# Minibinder edits against cytochrome b-c1 complex subunit 7

The target is probable cytochrome b-c1 complex subunit 7 from Dictyostelium discoideum.

Target sequence: MSILKLLPQSFVSSLQKSSWVEYRKMGLYFADLYNNTEANQEVYRRLPFDVLVQRDRRLRVAIDLSLKKQLLPESEWSDNQKDFEFTEMIEKYTEQVERENDLRRSFRE

Starting minibinder: SLLSKEEILSVVREGREIVTSAAEQHGVLLSELDEFEVRELVGMMVFNKSGSPEQAFEAMRLFTPLWREMRRLQ

In silico complex, binder last:
């Protein structure tokens, strides 16, 4: 069941407008906006190959759109559920990596 | 602008209250709610205040164990 249906429409609309318009219009997922920490690098090493290939495709498309100062058609904007699923996957691998590092040195708390 | 850790936690707690109050008001169990939407709501709240995807992701990470504990205890 969607929490968004239980909340005032004006509240939901203001959040969705401010959060989703920029990166999703370029085909990116929320977690694509991170880069280049040591921990993030290990997370990306562990991702399934097809996930990495699709992320690389998303980044290349977004770079091309940025250079052209264009956006995708609305039908091609990033899907909310897939965005969240990717973010959750990144979070799970991040927790795993941090827990393993904590075990080697007294794992992440 | 970037939030302090205390400000992020404050938003996380606000998000928890918003979700639990709305669920109670409509007679909906927390286990009936879609977890990904609840977490994303909190991330959006932090992003809206900070402009920072990194802080929004951190907020979602901080929120997740609180949410799962609330579900478990209900």
């Amino acid at each position: 069941m969607s929490i968004l249906k239980l909340l005032p429409q004006s509240f939901v609309s203001s959040l969705q407008k401010s959060s989703w318009v920029e990166y999703r219009k370029m085909g990116l997922y929320f977690a694509d906006l991170y880069n280049n920490t040591e921990a993030n690098q290990e997370v990306y090493r562990r991702l399934p190959f097809d996930v990495l290939v699709q992320r690389d495709r998303r980044l290349r498309v977004a770079i091309d759109l940025s250079l052209k100062k264009q956006l995708l058609p609305e039908s091609e904007w990033s899907d909310n559920q897939k965005d969240f699923e990717f973010t959750e996957m990144i979070e799970k691998y991040t927790e795993q990596v941090e827990r393993e590092n904590d075990l080697r040195r007294s794992f992440r708390e | 602008s970037l939030l302090s850790k205390e400000e992020i936690l404050s938003v996380v707690r606000e998000g928890r209250e918003i979700v639990t109050s709305a669920a109670e008001q409509h007679g909906v169990l927390l286990s009936e709610l879609d977890e990904f939407e609840v977490r994303e709501l909190v991330g959006m709240m932090v992003f809206n205040k900070s402009g920072s995807p990194e802080q929004a992701f951190e907020a979602m990470r901080l929120f997740t164990p609180l949410w799962r504990e609330m579900r478990r205890l209900q």

All structures and binding effects here are computed predictions rather than measurements.

## V38→A/N48→K/F57→V

With V38→A/N48→K/F57→V introduced, predicted affinity holds steady. On binder helix 2, A38 nearly loses target I3, while K48 hydrogen-bonds to target S14 and rests against L15. On helix 3, V57 keeps target Y34 but trades T87 and E91 for F30. Gains and losses may cancel, and the starting design remains the incumbent.

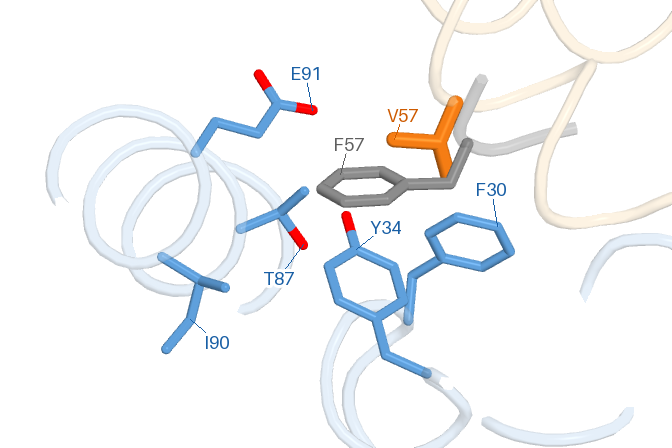
F57→V near target F30, Y34, T87 and E91, with the old side chain gray, the new one orange and target residues blue. The close-ups each come from a single predicted structure, whose polar contacts are dashed; a bond that most other predictions lack is treated as absent in the text.

## E37→D/F57→Y

The E37→D/F57→Y mutant, set against the incumbent, is a stronger predicted binder. D37, on helix 2, keeps the hydrogen bond to target S2. Y57 leaves target Y34 and E91 to sit among W20, F30, F84 and T87, hydrogen-bonding to Y23 and D83. Tyrosine plausibly suits this aromatic patch with polar neighbors, though neither edit is tested alone. Both carry forward.

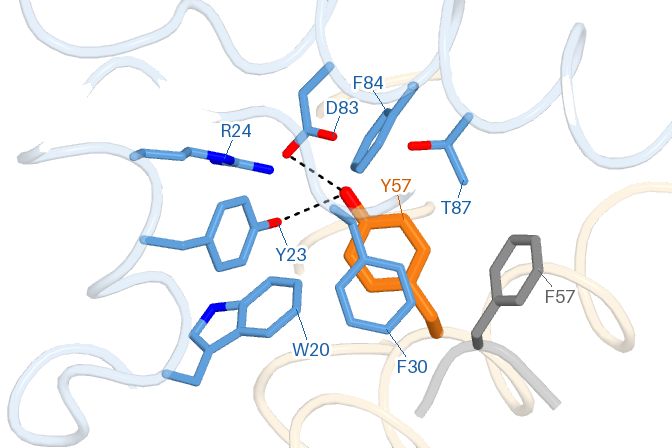
F57→Y among target W20, Y23, F30, D83 and F84.

## F47→Y/W67→F

Against the target, F47→Y/W67→F is predicted to perform on par with the incumbent. Y47, on helix 2, keeps the ring's contacts with target loop residues S18 and W20 and adds S19. Position 67, on helix 3, has no lasting target contact with either side chain. Neither edit is kept.

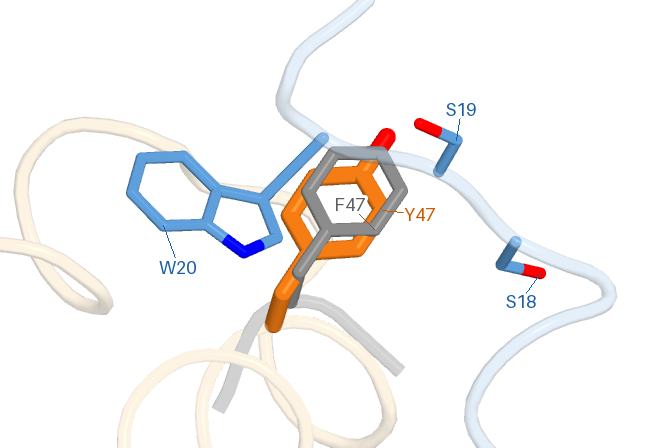
F47→Y beside target S18, S19 and W20.

## E32→W/F36→L

Computed against the incumbent, E32→W/F36→L is flat for binding. Binder loop position 32 hydrogen-bonds to target M1 backbone to backbone, which may explain why tryptophan is tolerated. On helix 2, L36 keeps target Q81 and exchanges F84 for N80. The incumbent stays.

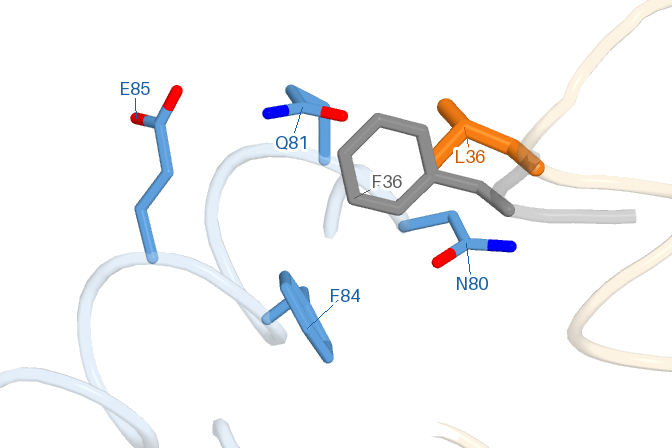
F36→L beside target N80, Q81 and F84.

## F47→Y

The F47→Y mutant shows a loss in predicted affinity. Either ring lies against target S18 and W20, so local contacts do not explain it. Changes elsewhere may: binder E40 loses its salt bridge to target R24, binder M60 leaves target W20, and binder E35 approaches the like-charged target E88. The incumbent is unchanged.

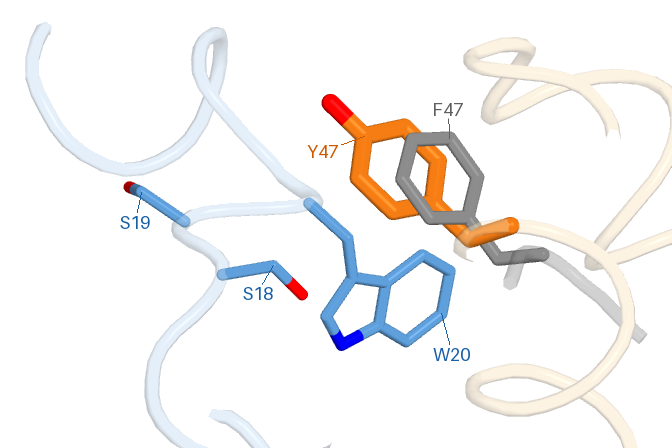
F47→Y with target S18, S19 and W20.

## F47→I

The modelled outcome of F47→I is a loss of binding. The branched side chain meets target V21 instead of S18 and W20, suggesting that a flat ring fits this loop better. The salt bridge from binder E40 to target R24 again disappears. The edit is dropped.

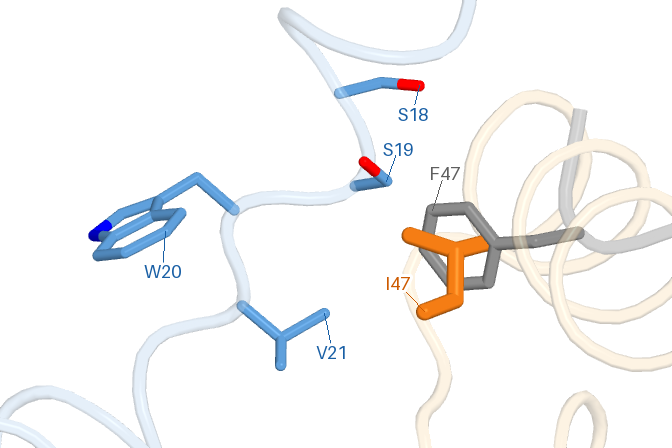
F47→I near target S18, W20 and V21.

## F36→T/F47→Y/N48→T

With F36→T/F47→Y/N48→T introduced, predicted affinity rises. Where F36 lies against target Q81 and F84, T36 touches N80 and hydrogen-bonds to Q81, a reasonable match of hydroxyl to amide. Y47 keeps target S18 and W20, while T48 only grazes target L15. Binder R39 also gains a hydrogen bond to target Q81, and binder R61 a salt bridge to target E95. Since F47→Y alone is unfavorable, the gain presumably comes from the other edits or the combination. All three carry forward.

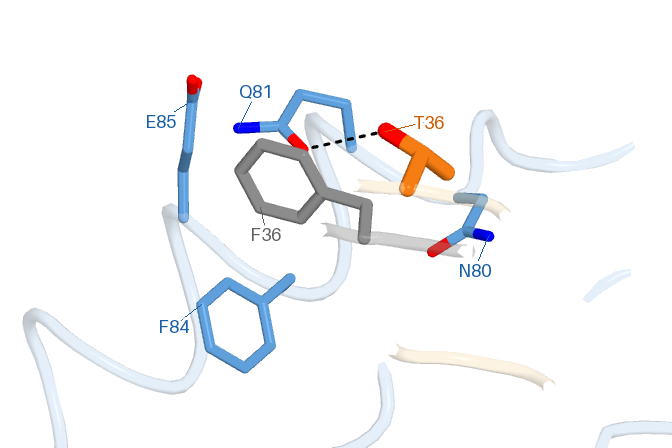
F36→T beside target N80, Q81 and F84.

## R39→F

The R39→F mutant is a weaker predicted binder than the incumbent. R39, on helix 2, hydrogen-bonds to target Q81 and leans on F84, whereas phenylalanine finds no stable contact. The rigid ring seems unable to follow arginine's flexible path to the target, and is not kept.

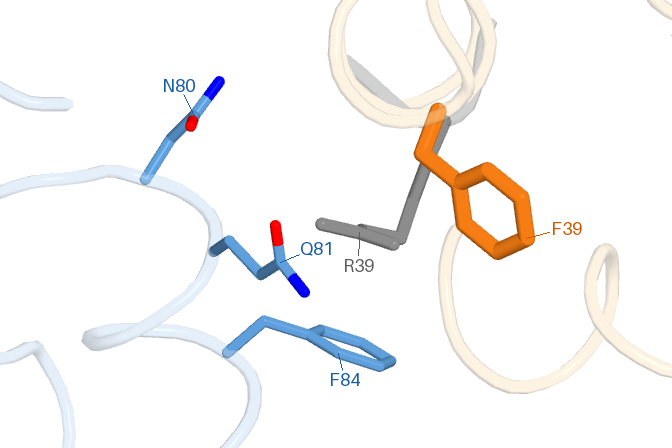
R39→F near target N80, Q81 and F84.

## R39→L

Against the target, R39→L is predicted to outperform the incumbent. Leucine also gives up the hydrogen bond to target Q81, but stays against F84. Taken with the phenylalanine result, this suggests that nonpolar contact with F84 matters more than that bond. Binder D37 meanwhile switches its hydrogen bond from target S2 to N80. This mutant becomes the incumbent.

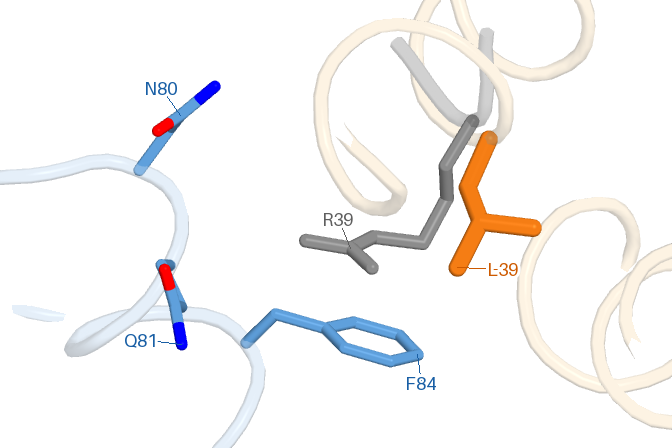
R39→L near target N80, Q81 and F84.

## A23→F/V38→M/E40→N

Computed against the incumbent, A23→F/V38→M/E40→N is strongly negative for binding. On helix 2, neutral N40 hydrogen-bonds to target W20 but gives up glutamate's salt bridge to R24 and hydrogen bond to N80. M38 still touches target I3. On helix 1, F23 loses alanine's faint contact with target L6, and binder I18, V19 and A22 lose target F11, I3 and L6, respectively. Both the missing charge and the disturbed helix may contribute. The edits are discarded.

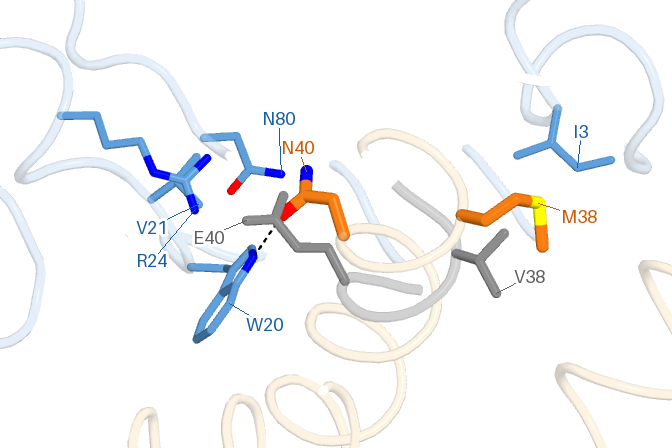
E40→N and V38→M with target I3, W20, R24 and N80.

## E54→L/A56→I

The E54→L/A56→I mutant shows a large loss in predicted affinity. On helix 3, L54 retains little of glutamate's contact with target F30. I56 touches target W20 as alanine does, but W20 loses binder P53 and meets binder E40 and M44. Added bulk may shift the fit around this tryptophan, though the edits cannot be separated. Neither is kept.

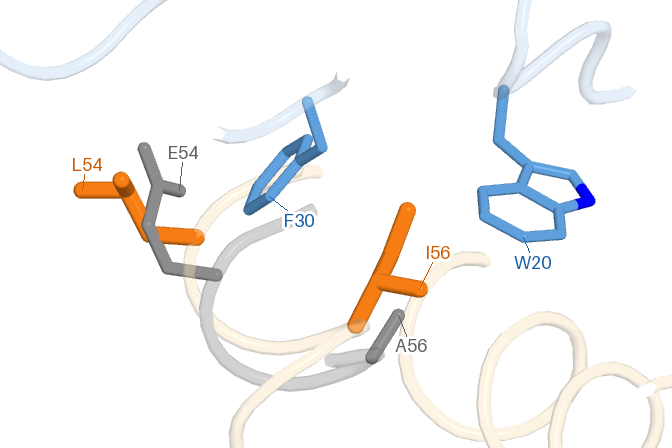
A56→I and E54→L beside target W20 and F30.

## A22→Q/V28→F

The modelled outcome of A22→Q/V28→F is no real change in binding. Position 22, on helix 1, moves from target L6 to L7, while F28 in the binder loop covers target M1 and L6 as valine does. The larger side chains appear tolerated without adding much, and the incumbent stays.

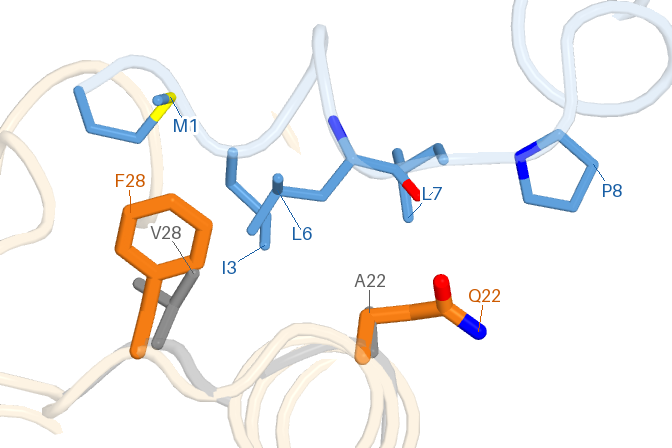
A22→Q and V28→F near target M1, L6 and L7.

## E32→I/G43→L

With E32→I/G43→L introduced, predicted affinity falls sharply. I32 keeps the backbone hydrogen bond to target M1 and adds nonpolar contact there. On helix 2, G43 only brushes target W20, whereas L43 presses against W20 and F30. Yet binder I18, A22 and T36 lose packing with target F11, L6 and N80, respectively. Leucine may wedge the surfaces apart, although its effect is not isolated. Both edits are dropped.

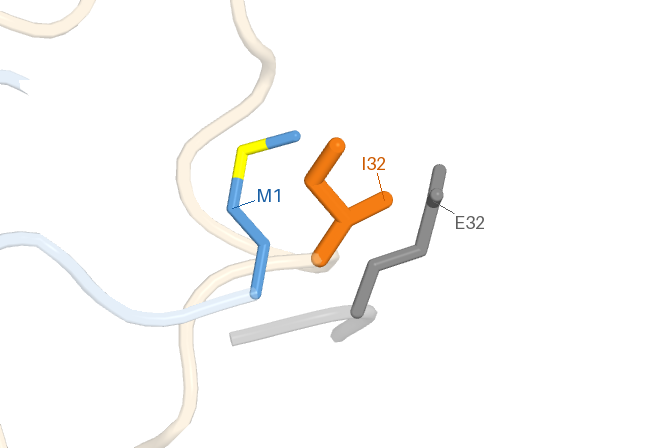
E32→I beside target M1.

## R61→H

The R61→H mutant, set against the incumbent, is probably a weaker binder in the prediction. On helix 3, histidine replaces arginine's contact with target E91 by a hydrogen bond to E88. Binder Y57 also bonds to target E88 while losing W20 and D83, which may offset the new bonds. R61 stays.

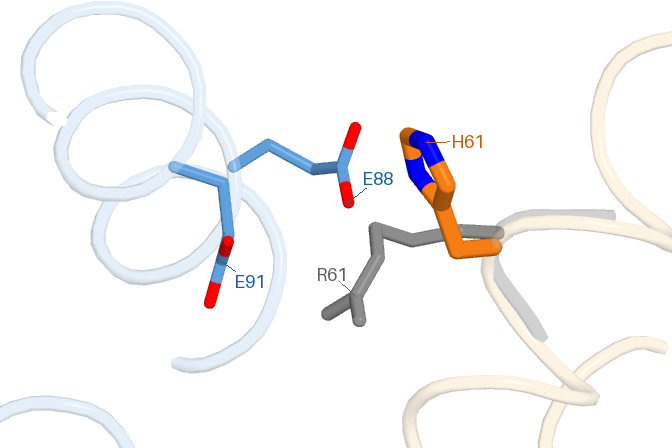
R61→H near target E88 and E91.

## T36→F/M44→L/Y57→H

Against the target, T36→F/M44→L/Y57→H is predicted to perform worse than the incumbent. F36 trades target N80 for F84, and L44, on helix 2, trades target L4 for Q16. H57 keeps target W20 and F30 and hydrogen-bonds to Y23, but loses F84, T87 and the bonds to R24 and D83. The smaller ring may underfill this patch, though any of the edits could contribute. None is kept.

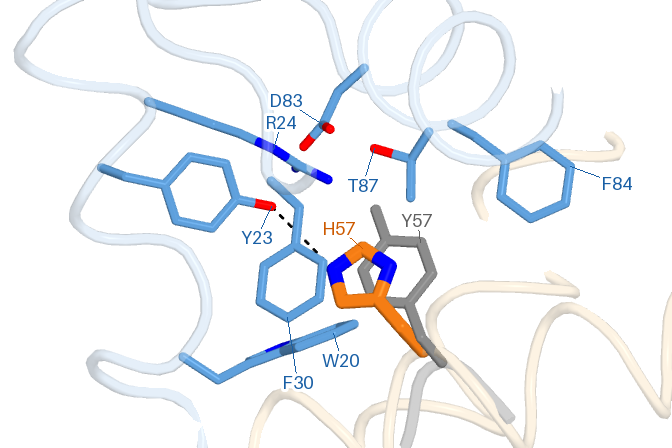
Y57→H among target W20, Y23, F30, D83 and F84.

## D37→E/Y57→F

Computed against the incumbent, D37→E/Y57→F is negative for binding. E37 hydrogen-bonds to target S2 instead of N80. F57 retains target W20, F30, F84 and T87 but, lacking a hydroxyl, loses the hydrogen bonds to R24 and D83. This fits a role for the hydroxyl, without excluding one for D37. The incumbent stands.

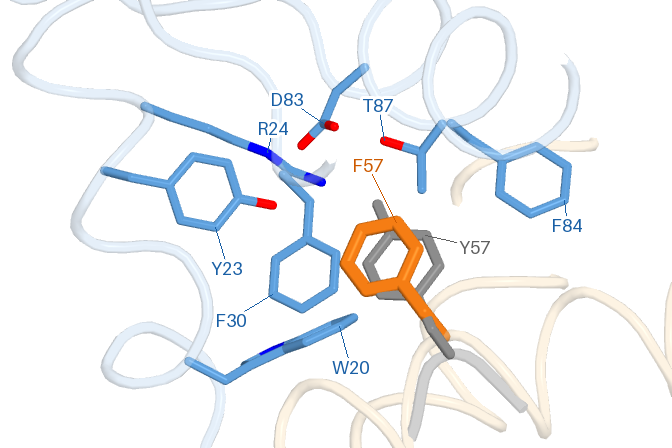
Y57→F among target W20, R24, F30, D83 and F84.

## F36→T/E37→D/R39→L/F47→Y/N48→T/F57→Y

The best design overall carries these six edits. It is predicted to bind far better than the start, with moderate confidence in the modelled interface.

Final sequence: SLLSKEEILSVVREGREIVTSAAEQHGVLLSELDETDVLELVGMMVYTKSGSPEQAYEAMRLFTPLWREMRRLQ

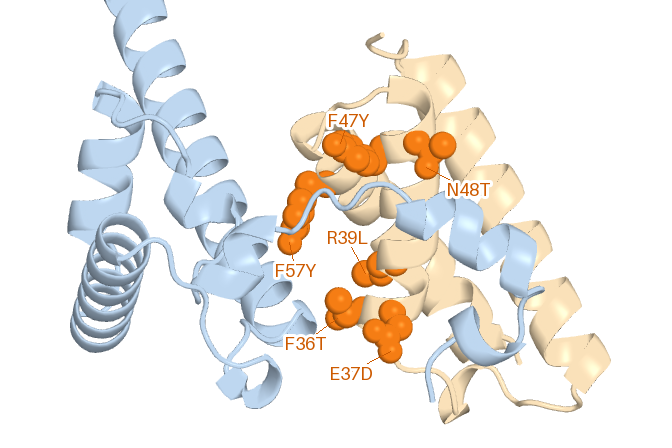
The whole final complex, with the target pale blue, the binder pale orange and side chains that differ from the start as orange spheres.

The predictions favor a binder that fits closely around target W20, F30 and F84. At binder position 57, they prefer tyrosine, tested alongside D37, for its ring contacts and hydrogen bonds to target R24 and D83. Position 39 does best with leucine against target F84, the only gain traced to a single edit. Position 47 appears to want an aromatic ring against target S18 and W20, with tyrosine acceptable only alongside other edits.

Polar binder residues T36, D37 and E40 meet the target around N80, with E40 also pairing with R24. Nonpolar binder residues, including I18, V19, L33, V38, L41 and M44, cover the target's hydrophobic N-terminal stretch, while the binder loop holds target M1 through its backbone.

The predictions disfavor phenylalanine at binder position 39, isoleucine at 47 and probably histidine at 61. The largest predicted losses accompany added bulk at 43 or 56, or loss of the charge at 40, so these changes are best avoided, although each is seen only together with other edits.